Client: My target is a YCII-related domain-containing protein from a Chloroflexota bacterium, possibly just one domain of it: MAKFLFLMLGLPGQPNAGDEQTQAYNRAWGEYMGSLAERGALESGTPLEPVAKAVSSGSVSDAKLGTPDIYGYMVVNAASLADATAIAREAPHIALGGSTIVRPCIELRR

The starting design is a 63-residue minibinder: GSDISRETVRQLIEVFAKIMRRKYGLEGQPLDKEEFLSFVRKKFPFYYDRVAEYYEEFKELTR

Here is the predicted structure of the unmutated complex.
Amino acid sequence: MAKFLFLMLGLPGQPNAGDEQTQAYNRAWGEYMGSLAERGALESGTPLEPVAKAVSSGSVSDAKLGTPDIYGYMVVNAASLADATAIAREAPHIALGGSTIVRPCIELRR
Amino acid sequence: GSDISRETVRQLIEVFAKIMRRKYGLEGQPLDKEEFLSFVRKKFPFYYDRVAEYYEEFKELTR
């Protein structure tokens, strides 16, 4: 198993609190996370706020996040990049027009 | 955020307990409350407040 970073992109505006559509979306995420947990695939993840800073030697500035914006991440365990991308396609935001960039993590030598 | 239903939080407590057990080789064993909540806060911070709010109601899923 290797680790993969999922960068989740293109989230449409969230429905209002208490809306059945919002509750169905949250339920779908619970189901997705549950299926990944059954497979030992889910390591961590959270949505992100739209604010970012770019930091370099001698400067700090607001960062442009691009279009579509990055709105969340996950760390996923999978046997291969192909398996990781299959897992990424299952996520609820994909059906709503979102997308995910999947990148292998480099592991430290032991 | 606050839109996450009680039923979804119950499911998430079960999910997070399964992930923690697999990661640390604790399958079939009870999880300590403080260690479980710390695990959720670290790994899935978005869900932490709702999981902590409902922990006592659903703690049997961590036993």

How does it sit?

Consultant: Its first helix lies along a target helix, with binder L12, V15 and F16 against target M33, I19 against target A37 and L42, and K18 forming a salt bridge with target E38. Further on, binder K43 through Y47 meet the target strand running from E43 to P47, with F44 and Y47 also reaching target M33. All the structures here are generated by a model, and the effects on binding are computed from them rather than measured.

Client: Binder I4 grazes target N26, while K18 lies against target A37 and pairs with E38. Does I4H with K18F reduce the binder's affinity for the target?

Consultant: Yes, predicted affinity falls sharply, and no reliable pose emerges. Phenylalanine cannot form the salt bridge, which may contribute, but either replacement could be responsible.

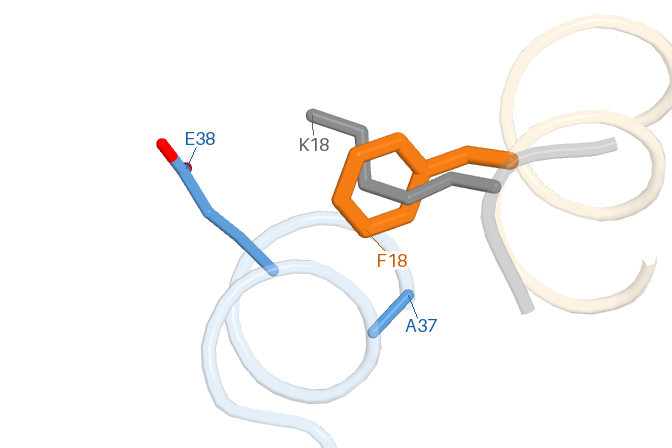
Binder K18F beside target A37 and E38, with the old side chain gray, the new one orange and target residues blue. In every panel, a dashed line is a polar contact in that particular model; some don't hold up in repeat predictions, and the text doesn't count them.

Client: Binder S5 has no steady contact, and F16 rests on target M33. Is binding lower or higher after S5G and F16V?

Consultant: Much lower, the model predicts, with no convincing placement. Valine may be too short to cover the methionine, though glycine could also loosen the binder's opening loop.

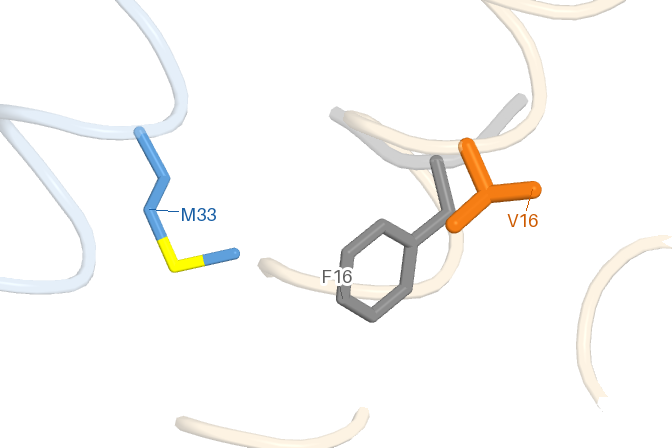
Binder F16V with target M33.

Client: In that loop, D3 only brushes target N26. What's the verdict on D3G with S5D?

Consultant: Favourable: predicted binding improves, making this the best design so far. Both new residues form backbone hydrogen bonds to target Q23, and D5 makes a salt bridge with target R27. Glycine's flexibility and the relocated negative charge plausibly help the loop settle against the target.

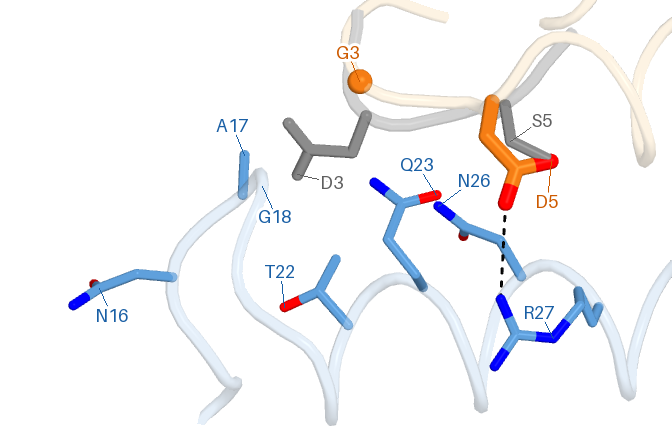
Binder D3G and S5D near target residues including Q23, N26 and R27.

Client: Building on that, V15 touches target M33 and G34, while F46 rests on target P47 and makes a backbone hydrogen bond to T46. How do V15Y and F46W alter recognition of the target?

Consultant: Predicted recognition worsens greatly, leaving no trustworthy pose. Both replacements add bulk, and tyrosine may be hard to fit where the target helix comes close at G34.

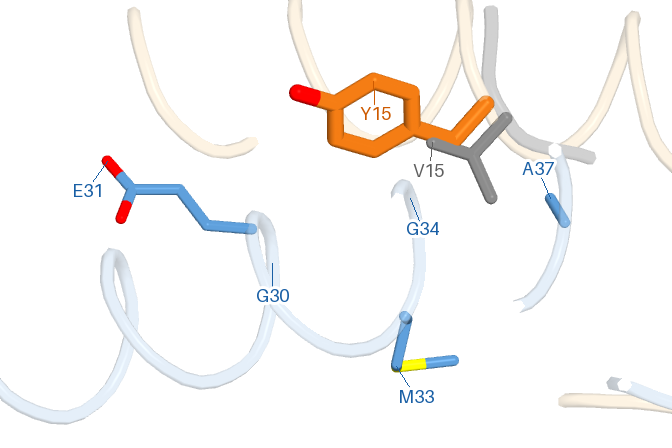
Binder V15Y facing target G30, E31, M33, G34 and A37.

Client: Binder F44 contacts target M33, L42, E43 and S44, and Y47 also touches target M33. Do F44L and Y47R strengthen or weaken the complex?

Consultant: They weaken it greatly in the prediction, and the binder's position becomes uncertain. Removing two aromatic rings and adding a charge probably disrupts the hydrophobic cover over the methionine.

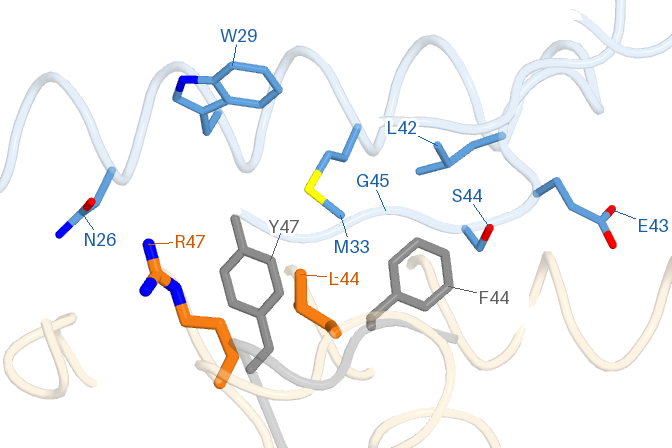
Binder F44L and Y47R, overlaid on the earlier pose, near target M33 and L42 through G45.

Client: Binder V15 still sits on target M33 and G34, and Y55 has no steady contact. Tighter or looser binding after V15A and Y55I?

Consultant: Tighter, as modelled, so this becomes the best design so far, carrying D3G and S5D too. A15 only skims target M33, G34 and A37, and I55 makes no lasting contact. Binder Q11 and K18 also lose their packing on target G30 and A37, respectively. These contacts don't explain the gain; alanine's small size or helix preference might, as might an internal effect of I55.

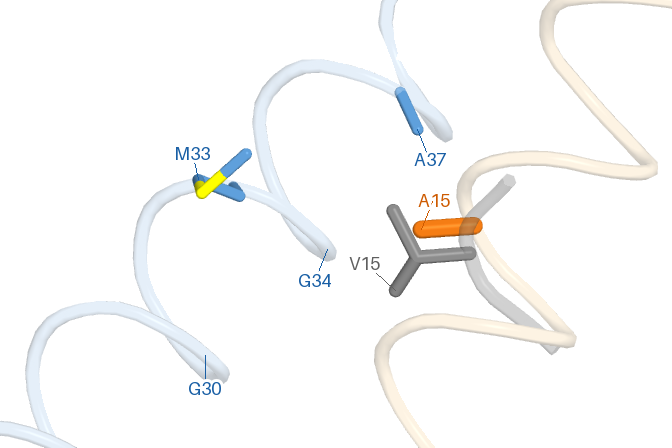
Binder V15A facing target G30, M33, G34 and A37.

Client: From that design, take F46, against target T46 and P47, and Y47, against target M33. Does F46L with Y47R reduce affinity?

Consultant: Yes, a large drop is predicted, without a dependable pose. Aromatic rings stack well on proline and methionine, and both rings are gone. Y47R has now appeared in two poor mutants, though never alone.

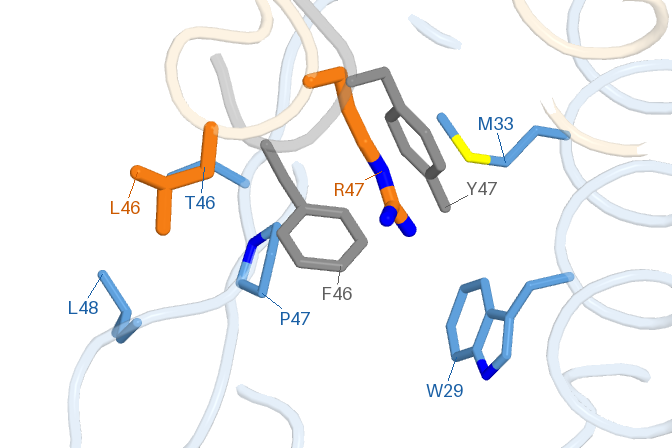
Binder F46L and Y47R near target W29, M33, T46, P47 and L48.

Client: Binder F44 spans target M33 and L42 through S44, with F46 on target P47. Is binding lower or higher after F44Y and F46V?

Consultant: Far lower by prediction, with no settled arrangement. Tyrosine's hydroxyl may fit poorly in a snug, partly hydrophobic site, and valine offers the proline less surface.

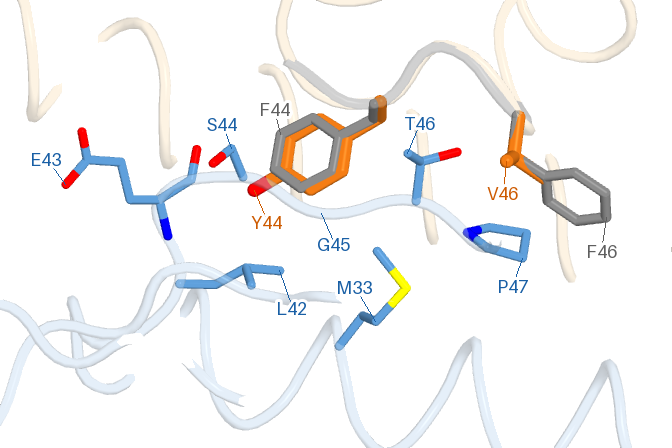
Binder F44Y and F46V, overlaid on the earlier pose, near target M33 and L42 through P47.

Client: Binder D5 pairs with target R27. K43 lies on target S44 and hydrogen-bonds to G45, backbone to backbone. What's the verdict on D5F with K43S?

Consultant: Unfavourable, with weaker predicted binding. F5 touches target Q23 instead, giving up the salt bridge. S43 keeps the backbone bond but loses the packing on target S44. Either loss could contribute.

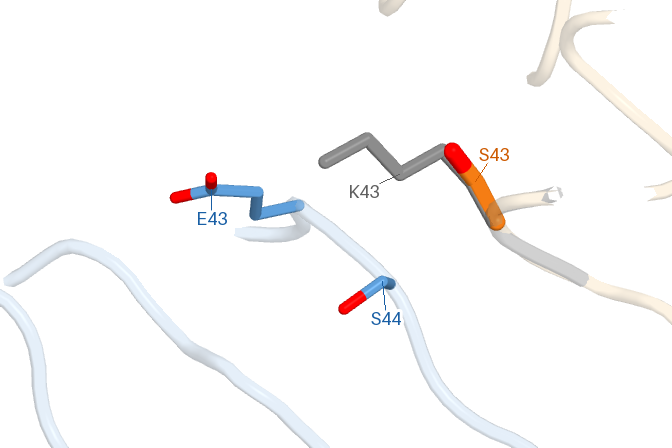
Binder K43S beside target E43 and S44.

Client: Binder I4 now rests on target N26, and L12 on target M33. How do I4V and L12Q alter recognition?

Consultant: It worsens substantially in the model. Neither new residue holds a steady contact, and binder G3 loses its backbone hydrogen bond, which in the best design so far goes to target N26. Polar glutamine probably suits the methionine poorly, while the shorter valine may unseat the loop.

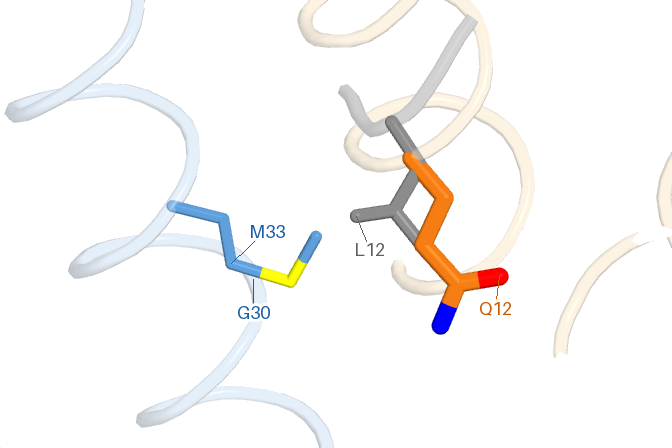
Binder L12Q near target G30 and M33.

Client: Binder Q11 grazes target G30 and E31, and K43 meets target S44 and G45. Do Q11F and K43R strengthen or weaken the complex?

Consultant: They are predicted to weaken it. Yet F11 lies against target G30, E31 and G34, and R43 keeps the old contacts while adding a salt bridge and a hydrogen bond to target E43. The contacts don't account for the decline, and more of them need not mean a better design.

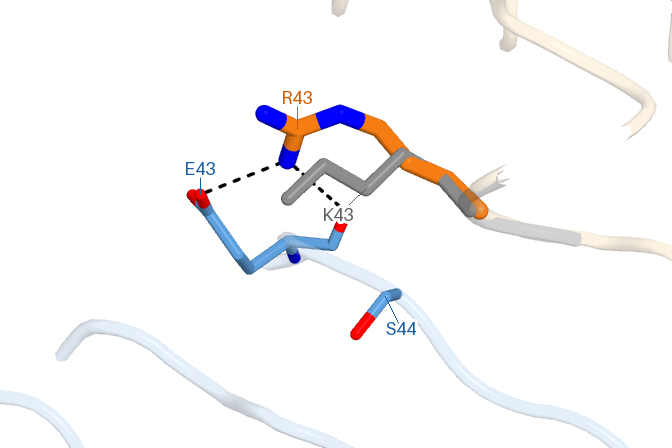
Binder K43R beside target E43 and S44.

Client: Binder R22 leans on target G40, and F44 sits between target M33 and the strand. Tighter or looser after R22K and F44W?

Consultant: Much looser is the prediction, with no credible pose. Lysine retains the charge, so I suspect tryptophan, whose double ring may not fit the phenylalanine's space.

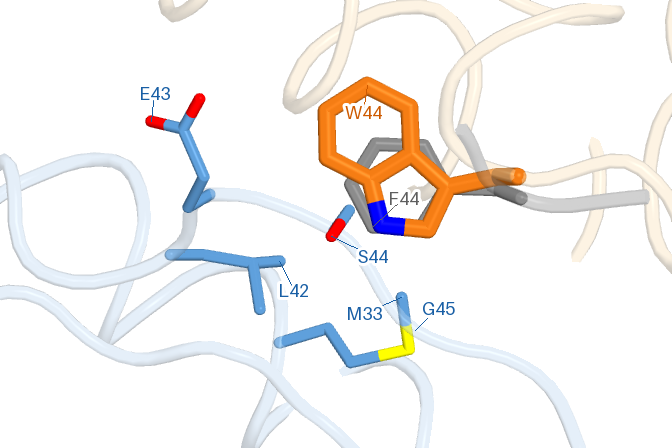
Binder F44W near target M33 and L42 through G45.

Client: Binder I19 touches target A37 and L42, next to R22 on target G40. Does I19V with R22T reduce affinity?

Consultant: No, predicted affinity stays about level, so the best design so far stands. V19 keeps both contacts, T22 holds none, and binder K18 trades its salt bridge for packing on target A37. A smaller hydrophobic residue seems adequate at 19, and the arginine's contact looks dispensable here.

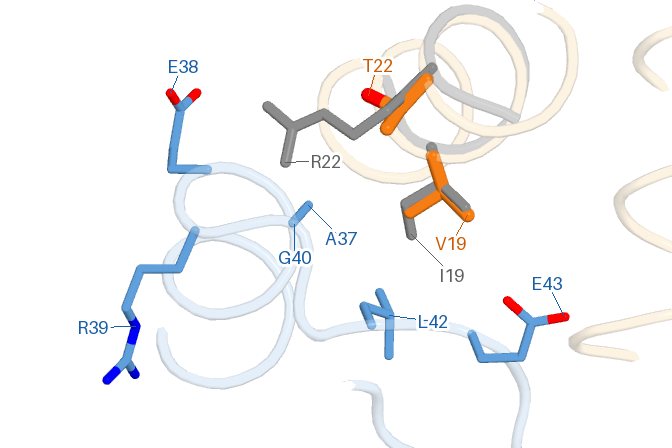
Binder I19V and R22T near target A37 through G40, L42 and E43.

Client: Binder K18 pairs with target E38, and K43 lies along target S44 and G45. Is binding lower or higher after K18R and K43E?

Consultant: Neither; it is computed to be essentially the same, and they aren't kept. R18 rests on target A37 and E38 without a salt bridge. E43 in the binder retains the packing and backbone bond despite the reversed charge, suggesting that charge matters little there.

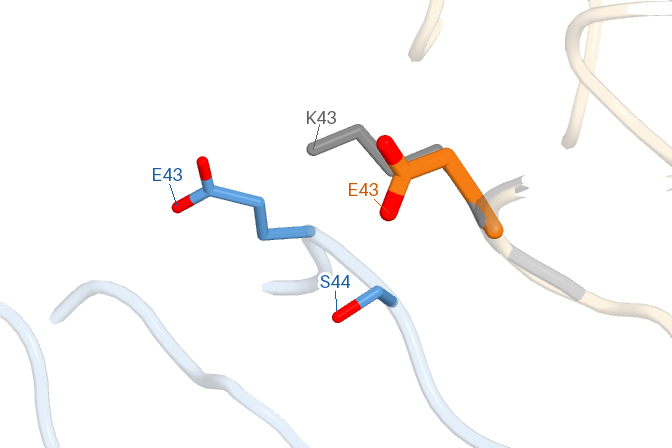
Binder K43E beside the target's E43 and S44.

Client: Binder I4 contacts target N26, and R22 contacts target G40. What's the verdict on I4F with R22N?

Consultant: Unfavourable: predicted binding weakens. F4 still touches target N26, N22 barely reaches target G40, and binder K18 gains contact with target A37. Since losing the contact at 22 was tolerated earlier, the ring at 4 may be the problem, though asparagine also suits helices poorly.

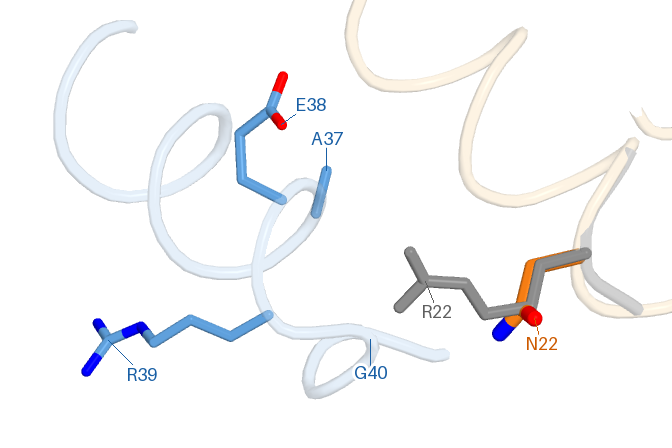
Binder R22N near target A37 through G40.

Client: Binder D5 bridges to target R27, and F44 nestles against target M33 and the strand. How do D5E and F44Q alter recognition?

Consultant: Modelled recognition deteriorates badly, and no firm placement is found. Glutamate preserves the charge, so the likelier cause is exchanging a hydrophobic ring for a polar amide.

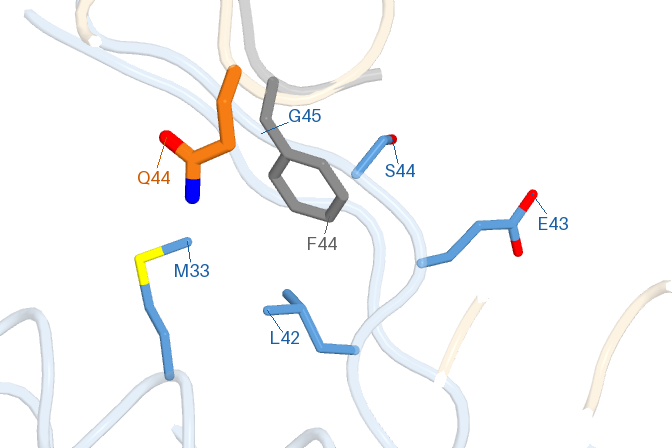
Binder F44Q, overlaid on the earlier pose, near target M33 and L42 through G45.

Client: Binder G3 makes a backbone hydrogen bond to target N26, and D5 pairs with target R27. Do G3Y and D5S strengthen or weaken the complex?

Consultant: Neither, as predicted, so they aren't carried forward. Y3 keeps the bond and adds packing on target T22, while S5 has no steady partner. Binder Q11 gains contact with target G30 and a hydrogen bond to the backbone of target E31. These gains may offset the lost salt bridge.

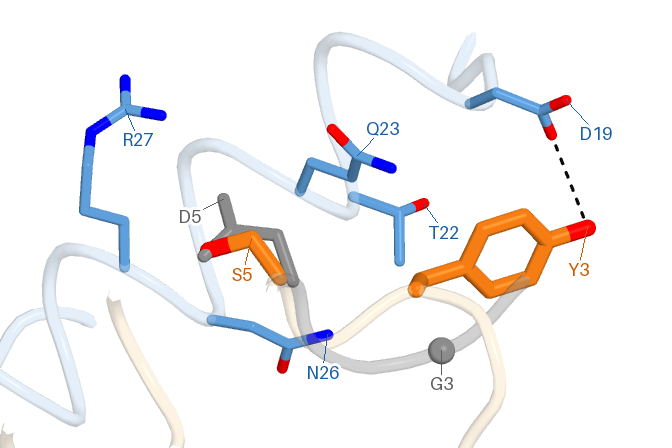
Binder G3Y and D5S near target D19, T22, Q23, N26 and R27.

Client: Binder K18 pairs with target E38, and F44 covers target M33 and L42 through S44. Tighter or looser after K18I and F44S?

Consultant: Far looser, according to the model. S44 in the binder only hydrogen-bonds to the backbone of target G45. I18 touches target A37, binder Q11 gains target G30, and binder E14 comes close to the like-charged target E38. Losing the ring probably costs most, perhaps compounded by that repulsion.

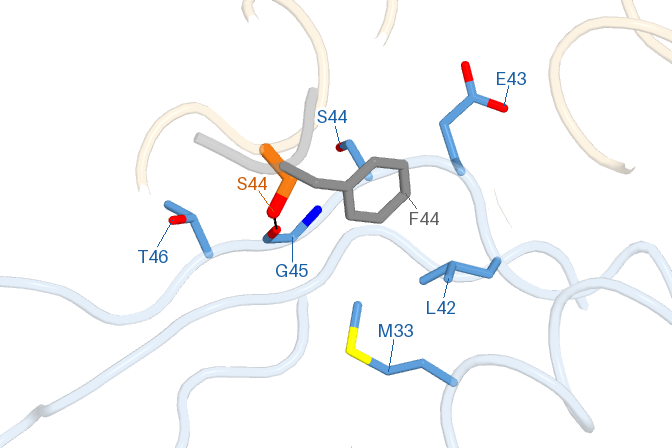
Binder F44S near target M33 and L42 through T46.

Client: Binder S2 brushes target G18 and Q23, and F16 rests on target M33. Does S2A with F16L reduce affinity?

Consultant: Yes, predicted affinity drops steeply. A2 merely grazes target N26, and L16 hardly reaches target M33. As with valine earlier, a smaller side chain at 16 probably covers the methionine too thinly.

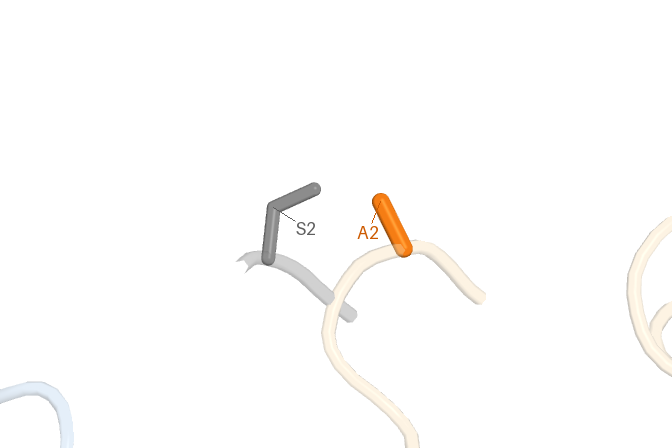
Binder S2A, with the old binder overlaid on the new pose and no target residue close enough to draw.

Client: Which design is best overall?

Consultant: The mutant combining D3G, S5D, V15A and Y55I, which has a confidently modelled interface and better predicted binding than the start: GSGIDRETVRQLIEAFAKIMRRKYGLEGQPLDKEEFLSFVRKKFPFYYDRVAEYIEEFKELTR

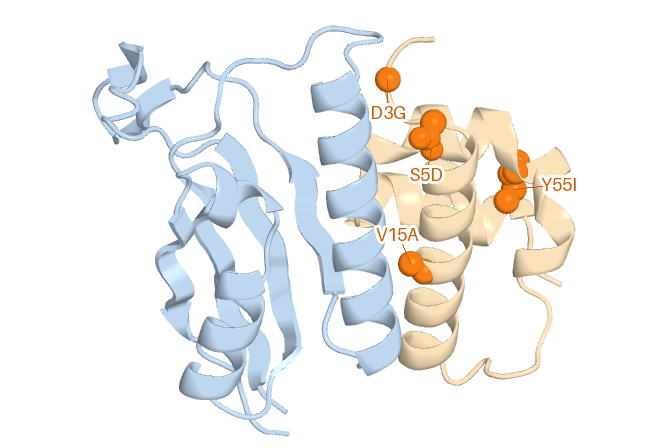
The final complex, with the target pale blue, the binder pale orange and side chains that differ from the start as orange spheres.

Client: What does this target want from a binder?

Consultant: The predictions favour hydrophobic cover around target M33: leucine at binder 12, phenylalanine at 16 and 44, and tyrosine at 47, with another phenylalanine at 46 on target P47. Every mutant altering one of these fared far worse, although replacements always came in pairs, so individual roles are inferred.

They also favour a small residue at binder 15, isoleucine or valine at 19, and backbone hydrogen bonds from 43 and 46 to the target strand. The opening loop does well with G3, I4 and D5 against target N26 and R27. Individual salt bridges appear negotiable, as does the contact at 22. Avoid bulk at 15, polar or smaller residues around the methionine, and even close aromatic substitutes for binder F44.